Engineer: The target is a WD40 repeat domain-containing protein from Micromonospora: DGTTLLVTAGGDRVVRLWDPDSLQPAGELHGHTSRIYAVGTWSRPGGTTMLVSAGYDRIVRLWDPDSLQPAGELHGHTSAINAVGTWSRPDGTTLLVTAGDDRVVRLWDPDSLQPAGELHGHTSRINAVGTWSRPDGTTLLVTAGDDACVLTWKTTCNER

The starting design is a 63-residue minibinder: MKLYLFSQDKDGNFKFKSGDEVRLLKPVKDKDGNKAFAFEVEDKYYLINKDGKLKKYKLKELQ

The predicted pose of the binder on its target:
Amino acid sequence: DGTTLLVTAGGDRVVRLWDPDSLQPAGELHGHTSRIYAVGTWSRPGGTTMLVSAGYDRIVRLWDPDSLQPAGELHGHTSAINAVGTWSRPDGTTLLVTAGDDRVVRLWDPDSLQPAGELHGHTSRINAVGTWSRPDGTTLLVTAGDDACVLTWKTTCNER
Amino acid sequence: MKLYLFSQDKDGNFKFKSGDEVRLLKPVKDKDGNKAFAFEVEDKYYLINKDGKLKKYKLKELQ
Repeated sequence: DGTTLLVTAGGDRVVRLWDPDSLQPAGELHGHTSRIYAVGTWSRPGGTTMLVSAGYDRIVRLWDPDSLQPAGELHGHTSAINAVGTWSRPDGTTLLVTAGDDRVVRLWDPDSLQPAGELHGHTSRINAVGTWSRPDGTTLLVTAGDDACVLTWKTTCNER
Repeated sequence: MKLYLFSQDKDGNFKFKSGDEVRLLKPVKDKDGNKAFAFEVEDKYYLINKDGKLKKYKLKELQ
């Protein structure tokens, strides 16, 4: 719809939503037991967009932005999660990407909410996740960490 | 629905996320010398402090 919300997460354990015009609270998402370091959105099949939060408690939490209810938890990280992002495949699926202190980039399936892969190679904590979309339609996943390593990961289009 | 997302990293800096774009917000100082972070959403200007408190401002107030 035409609704716009500002979403903030910081030093407390709460994801907060705000009306951008009035700055009145529009919601609070509770459940994390420690600091939140990253938030994002994740578009799933069927057009549903979820809020994503993650941080020190090692749990990726999913939230429905309309109802403000929990929509899932993704487990697997063994240390703090510092970054979330998405990585779109050519077939239209969009994986959630999470990364942090355990040095593993984790990929999550949008339909099943199950692990979809792990990317290894970083020798230090990972602080950032992003993408670089090339003109030929390929998109590289980019991850960066404390050891000054910037790793790129590519998905190839299916052979035509 | 449009969602504009801001998270505070381990170093206390705020990151802005919109779709695939991620940016660090530029720190500023208010008239009292307190650290805050400035950003713009849809032609409106905001400050967020280290505690996550938001307020609106006009461009002249950033100077």

How does it sit?

Analyst: The structures and binding changes here are all computed, not measured. The binder's first strand pairs backbone to backbone with the target from T3 to A9. Later strands cover target L6, T8, W18 and L23, while binder K10 reaches from a loop to target D101.

Engineer: Binder L5 rests against target V7, V39, G40 and T41. Would L5I tighten or loosen the grip?

Analyst: Loosen it, by prediction. Isoleucine keeps all but target T41, perhaps because it branches nearer the backbone. The starting design remains the current lead.

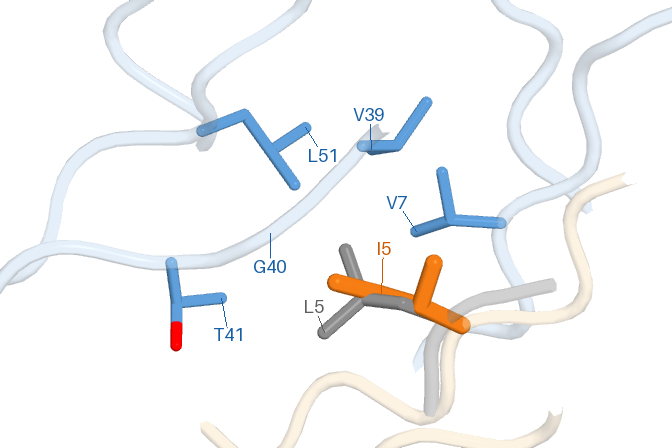
L5I, with the old side chain gray, the new one orange, and target V7, V39, G40 and T41 blue. Throughout, dashed lines are the polar contacts of just the one model drawn; the discussion ignores those that don't recur across predictions.

Engineer: Binder Y4 lies against target T4 within the paired strand. Binder Y46 touches target L6, P20 and L23 and hydrogen-bonds to the P20 backbone. Does Y4W+Y46I outperform the current lead?

Analyst: No, it is predicted to underperform badly. The mutant cannot be placed reliably on the target, and neither substitution can be singled out.

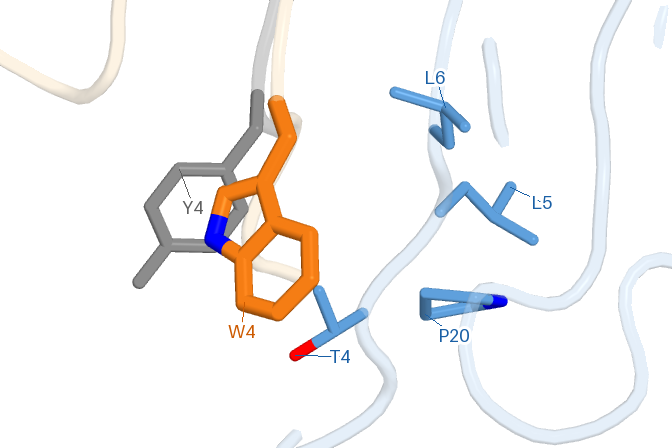
Y4W beside target T4, L5, L6 and P20.

Engineer: Binder F6 touches target L6 and T8, and binder L54 touches target W18 and L23. After F6I+L54I, how well does it bind?

Analyst: Better than before, the predictions say, so this becomes the current lead. Binder I6 keeps the strand pairing and target T8 but leaves target L6, while binder I54 adds target T8. Elsewhere, binder D11 gains a salt bridge to target R125. The isoleucines may suit these strands better, though their contributions cannot be separated.

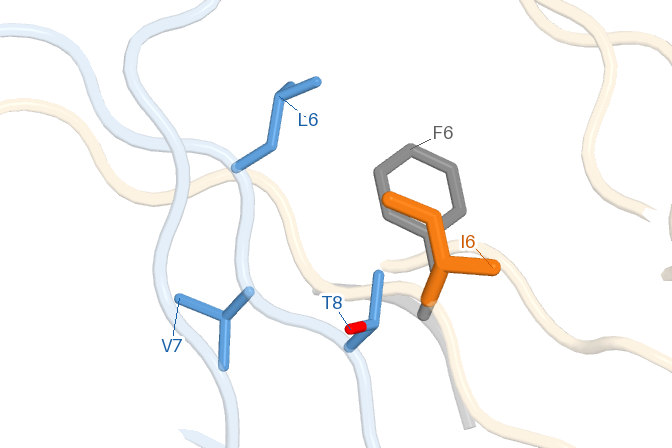
F6I beside target L6, V7 and T8.

Engineer: Binder K17 hydrogen-bonds to the target backbone at V39 and V84, and binder K56 does so at D21. Is K17L+K56G neutral?

Analyst: No, it is modelled as detrimental. Those bonds disappear, leaving leucine against target V39 and glycine just grazing target L23. Binder Y57 picks up the bond to target D21, apparently without making up the loss.

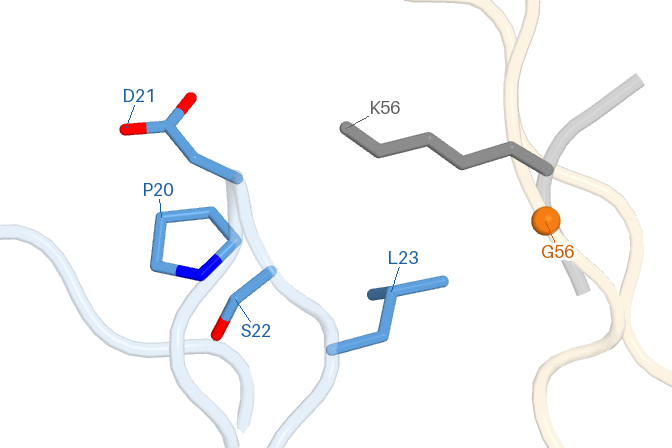
K56G beside target P20, D21, S22 and L23.

Engineer: Binder M1 nestles against target L5, P65 and D66. True or false: M1R strengthens binding.

Analyst: False; predicted binding gets much weaker. Arginine forms a salt bridge with target D66 and hydrogen bonds to target T3 and the P65 backbone. Binder L3 loses target T41 and binder K15 loses target N127, but the contacts hardly explain so large a drop.

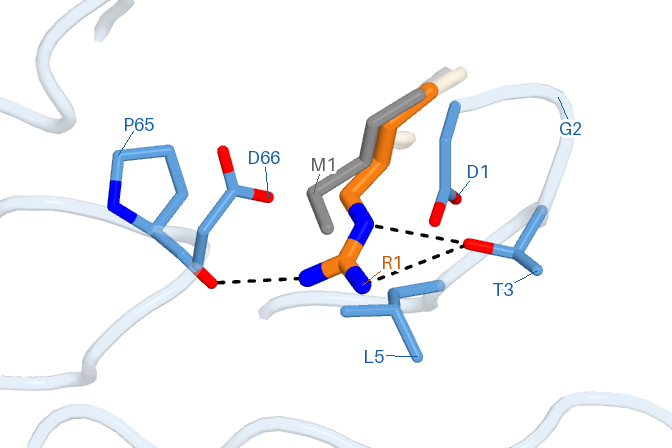
M1R beside target T3, L5, P65 and D66.

Engineer: Binder L5 now touches target V7, V39 and G40. What affinity change is expected for L5F?

Analyst: A predicted decrease. The ring also reaches target T41 and L51, but binder M1 loses target P65 and D66, and binder L3 loses target T41. The extra bulk may displace its neighbours.

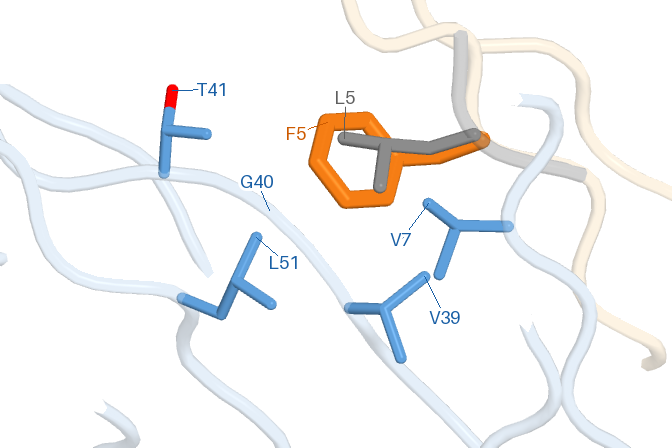
L5F beside target V7, V39, G40, T41 and L51.

Engineer: Would M1Y, replacing the methionine against target L5, P65 and D66, tighten or loosen the grip?

Analyst: Loosen it greatly, in the model. Tyrosine keeps those partners, adds target T3 and hydrogen-bonds to target D66. However, binder V41 and Y46 lose target L6, and binder L3 loses target P65, suggesting that the ring unsettles the wider fit.

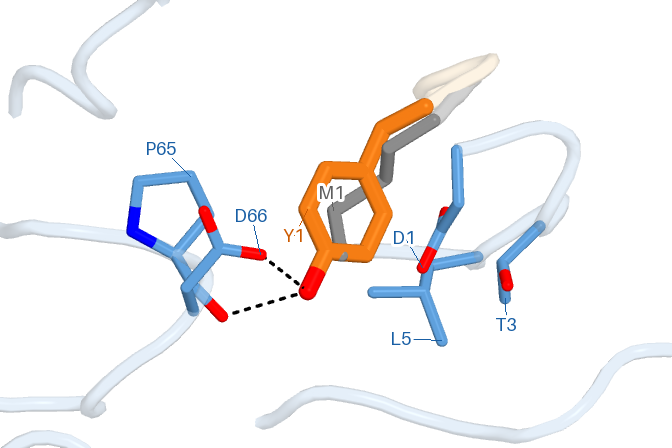
M1Y beside target T3, L5, P65 and D66.

Engineer: Binder L5 meets target V7, V39 and G40, and binder Y46 covers target L6, P20 and L23. Is it correct that L5F+Y46W outperforms the current lead?

Analyst: No, its computed binding is far poorer, with no dependable bound arrangement. L5F alone is already unfavorable, and tryptophan may compound that by adding bulk and removing tyrosine's hydroxyl.

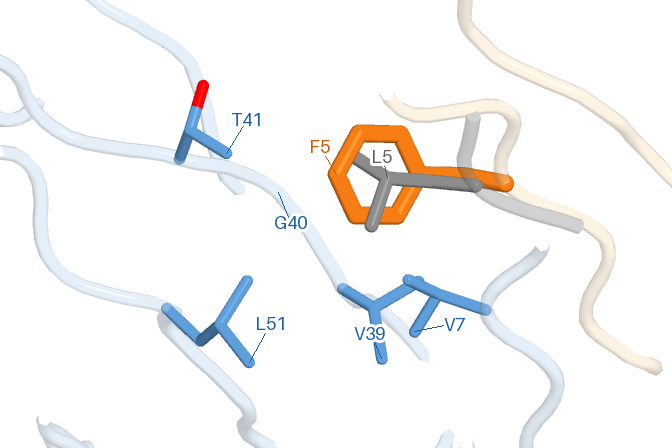
L5F, from L5F+Y46W, beside target V7, V39, G40, T41 and L51.

Engineer: Binder Y4 leans on target T4 and pairs with the backbone of target L5 and V7. After Y4E, how well does it bind?

Analyst: Much less well, by prediction, and its placement becomes uncertain. Glutamate lacks the ring and favors strands less, so it may undermine the pairing.

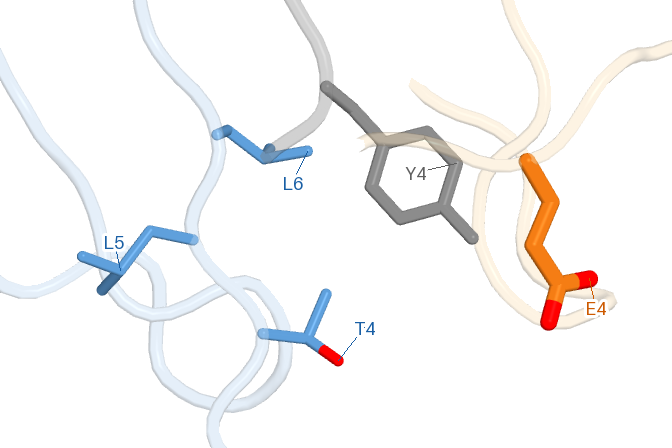
Y4E laid onto the earlier design's pose, beside target T4, L5 and L6.

Engineer: Binder K2 also touches target T4, and pairs with the backbone of target T3 and L5. Is K2I neutral?

Analyst: No, it is expected to be detrimental. Isoleucine keeps the same partners, and only binder L3's contact with target P65 goes. The contacts offer little explanation.

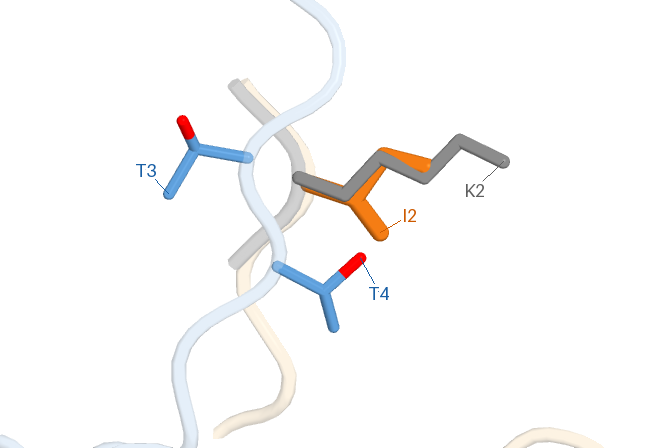
K2I beside target T3 and T4.

Engineer: Binder Y4 sits on target T4. Binder K10 touches target Y37 and the like-charged R125, hydrogen-bonds to target N82 and forms a salt bridge with target D101. True or false: Y4R+K10G strengthens binding.

Analyst: False; modelled binding is far weaker, and no trustworthy complex emerges. Losing the ring, the lysine's interactions or both could be responsible.

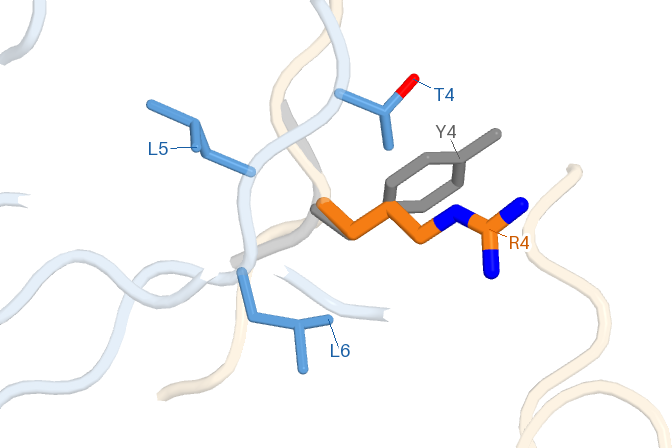
Y4R beside target T4, L5 and L6.

Engineer: Binder K10 bridges to target D101, while binder I48 only brushes target T8. What affinity change is expected for K10M+I48Q?

Analyst: A large predicted decrease, with no clear binding position. Methionine cannot form the salt bridge, and glutamine might disturb the binder's own packing, but their effects are entangled.

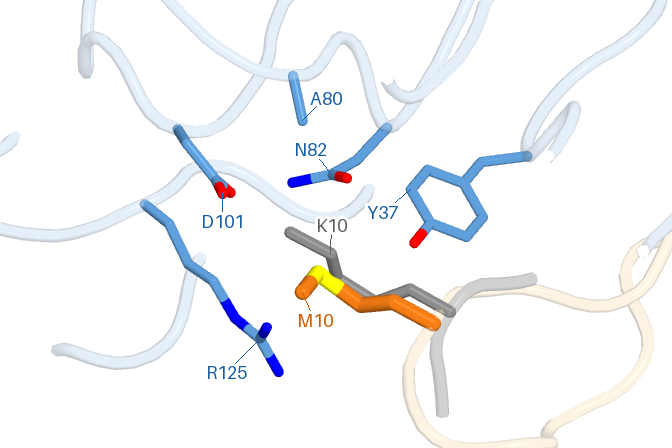
K10M beside target Y37, N82, D101 and R125.

Engineer: Binder L5 contacts target V7, V39 and G40, and binder K10 lies near both target D101 and R125. Would L5T+K10E tighten or loosen the grip?

Analyst: Loosen it, according to the model. Threonine keeps those contacts and hydrogen-bonds to the target V39 backbone. Glutamate bridges to target R125, but loses target N82 and faces the negative D101. Binder D11 also nears target D146, and binder Q8 loses its backbone bond to target A9. Repulsion and frayed pairing may outweigh the gains.

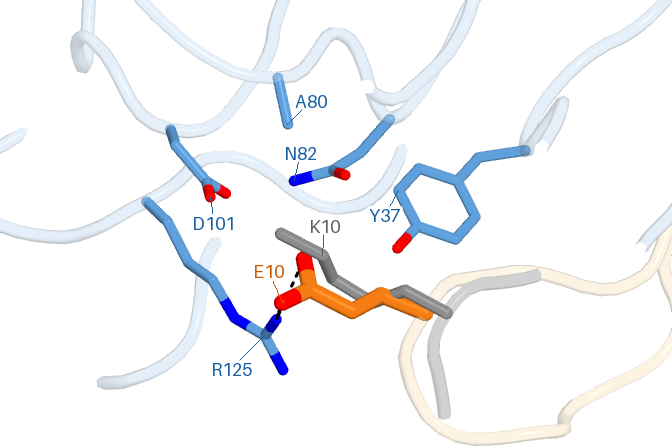
K10E beside target Y37, N82, D101 and R125.

Engineer: Binder K44 forms a salt bridge with target D21. Does K44L outperform the current lead?

Analyst: No, it is predicted to underperform. Leucine still touches target D21 but cannot complement its charge, which probably accounts for the loss.

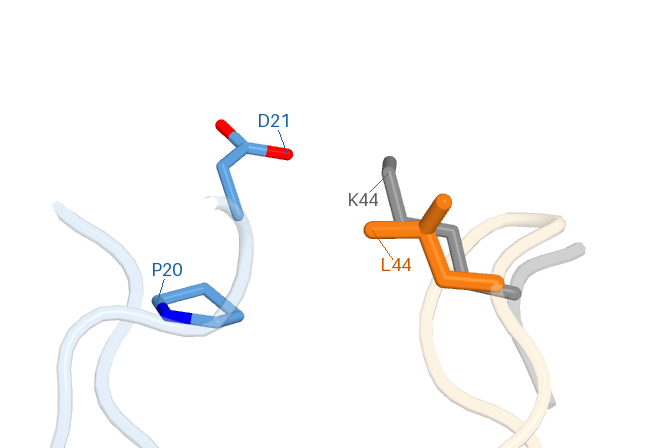
K44L beside target P20 and D21.

Engineer: Binder I54 lies against target T8, W18 and L23. After I54M, how well does it bind?

Analyst: About as well as before, by prediction, so isoleucine stays. Methionine adds target L6, while binder K56 loses its packing against target D21. This patch seems to tolerate different hydrophobic shapes.

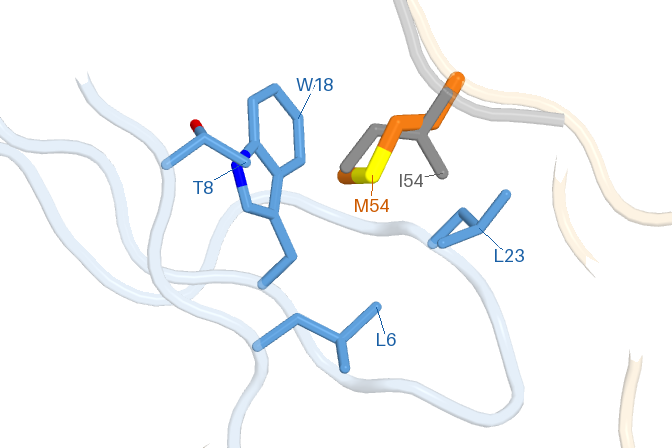
I54M beside target L6, T8, W18 and L23.

Engineer: Binder G52 has no consistent contact with the target. Is G52L neutral?

Analyst: No, it is computed to be beneficial, and this mutant becomes the current lead. Leucine reaches target G10, and binder L3 gains target V7. The side chain probably fills empty space over the target's glycine.

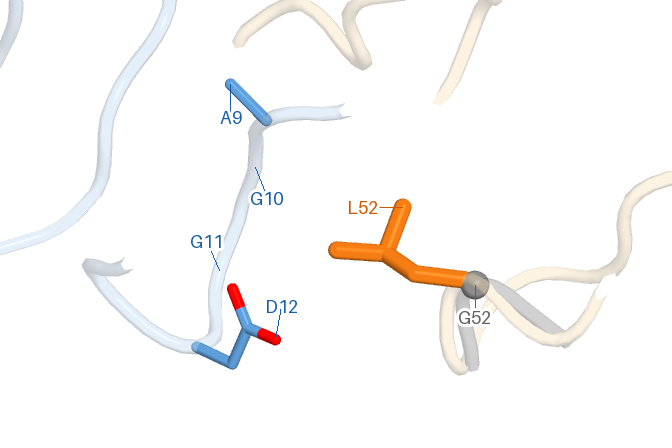
G52L beside target A9, G10, G11 and D12.

Engineer: Binder L52 now rests on target G10. True or false: L52F strengthens binding.

Analyst: False; predicted binding gets weaker. The ring spreads over target T8, A9 and G10, but binder I54 loses target T8 and binder K15 loses its bond to target N127. Phenylalanine may crowd the site.

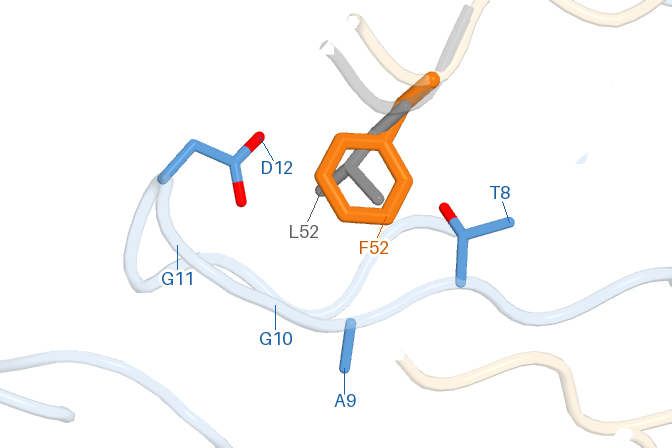
L52F beside target T8, A9 and G10.

Engineer: Which design comes out best?

Analyst: The one carrying F6I+G52L+L54I, which has a confidently modelled interface and is predicted to bind far better than the start: MKLYLISQDKDGNFKFKSGDEVRLLKPVKDKDGNKAFAFEVEDKYYLINKDLKIKKYKLKELQ

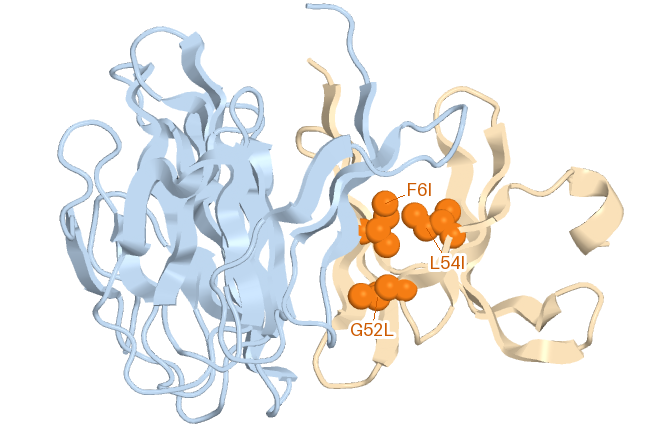
The final complex, with the target pale blue, the binder pale orange and side chains that differ from the start as orange spheres.

Engineer: What does this target want from a binder?

Analyst: The predictions favor a first strand paired along target T3 to A9, with methionine at binder position 1, lysine at 2, tyrosine at 4 and leucine at 5. They favor medium-sized hydrophobic side chains nearby: leucine at 52 over target G10, and isoleucines at 6 and 54 taken together, with methionine comparable at 54.

They also favor keeping binder K44 opposite target D21. Binder K10 by target D101, binder Y46 over target L6, P20 and L23, and the backbone-binding lysines at 17 and 56 look worth keeping too, though that evidence comes only from paired substitutions.

They disfavor arginine or tyrosine at 1, isoleucine at 2 or 5, glutamate at 4, and phenylalanine at 5 or 52. A larger side chain that gains contacts of its own often costs others elsewhere, so the fit has to be judged across the whole interface.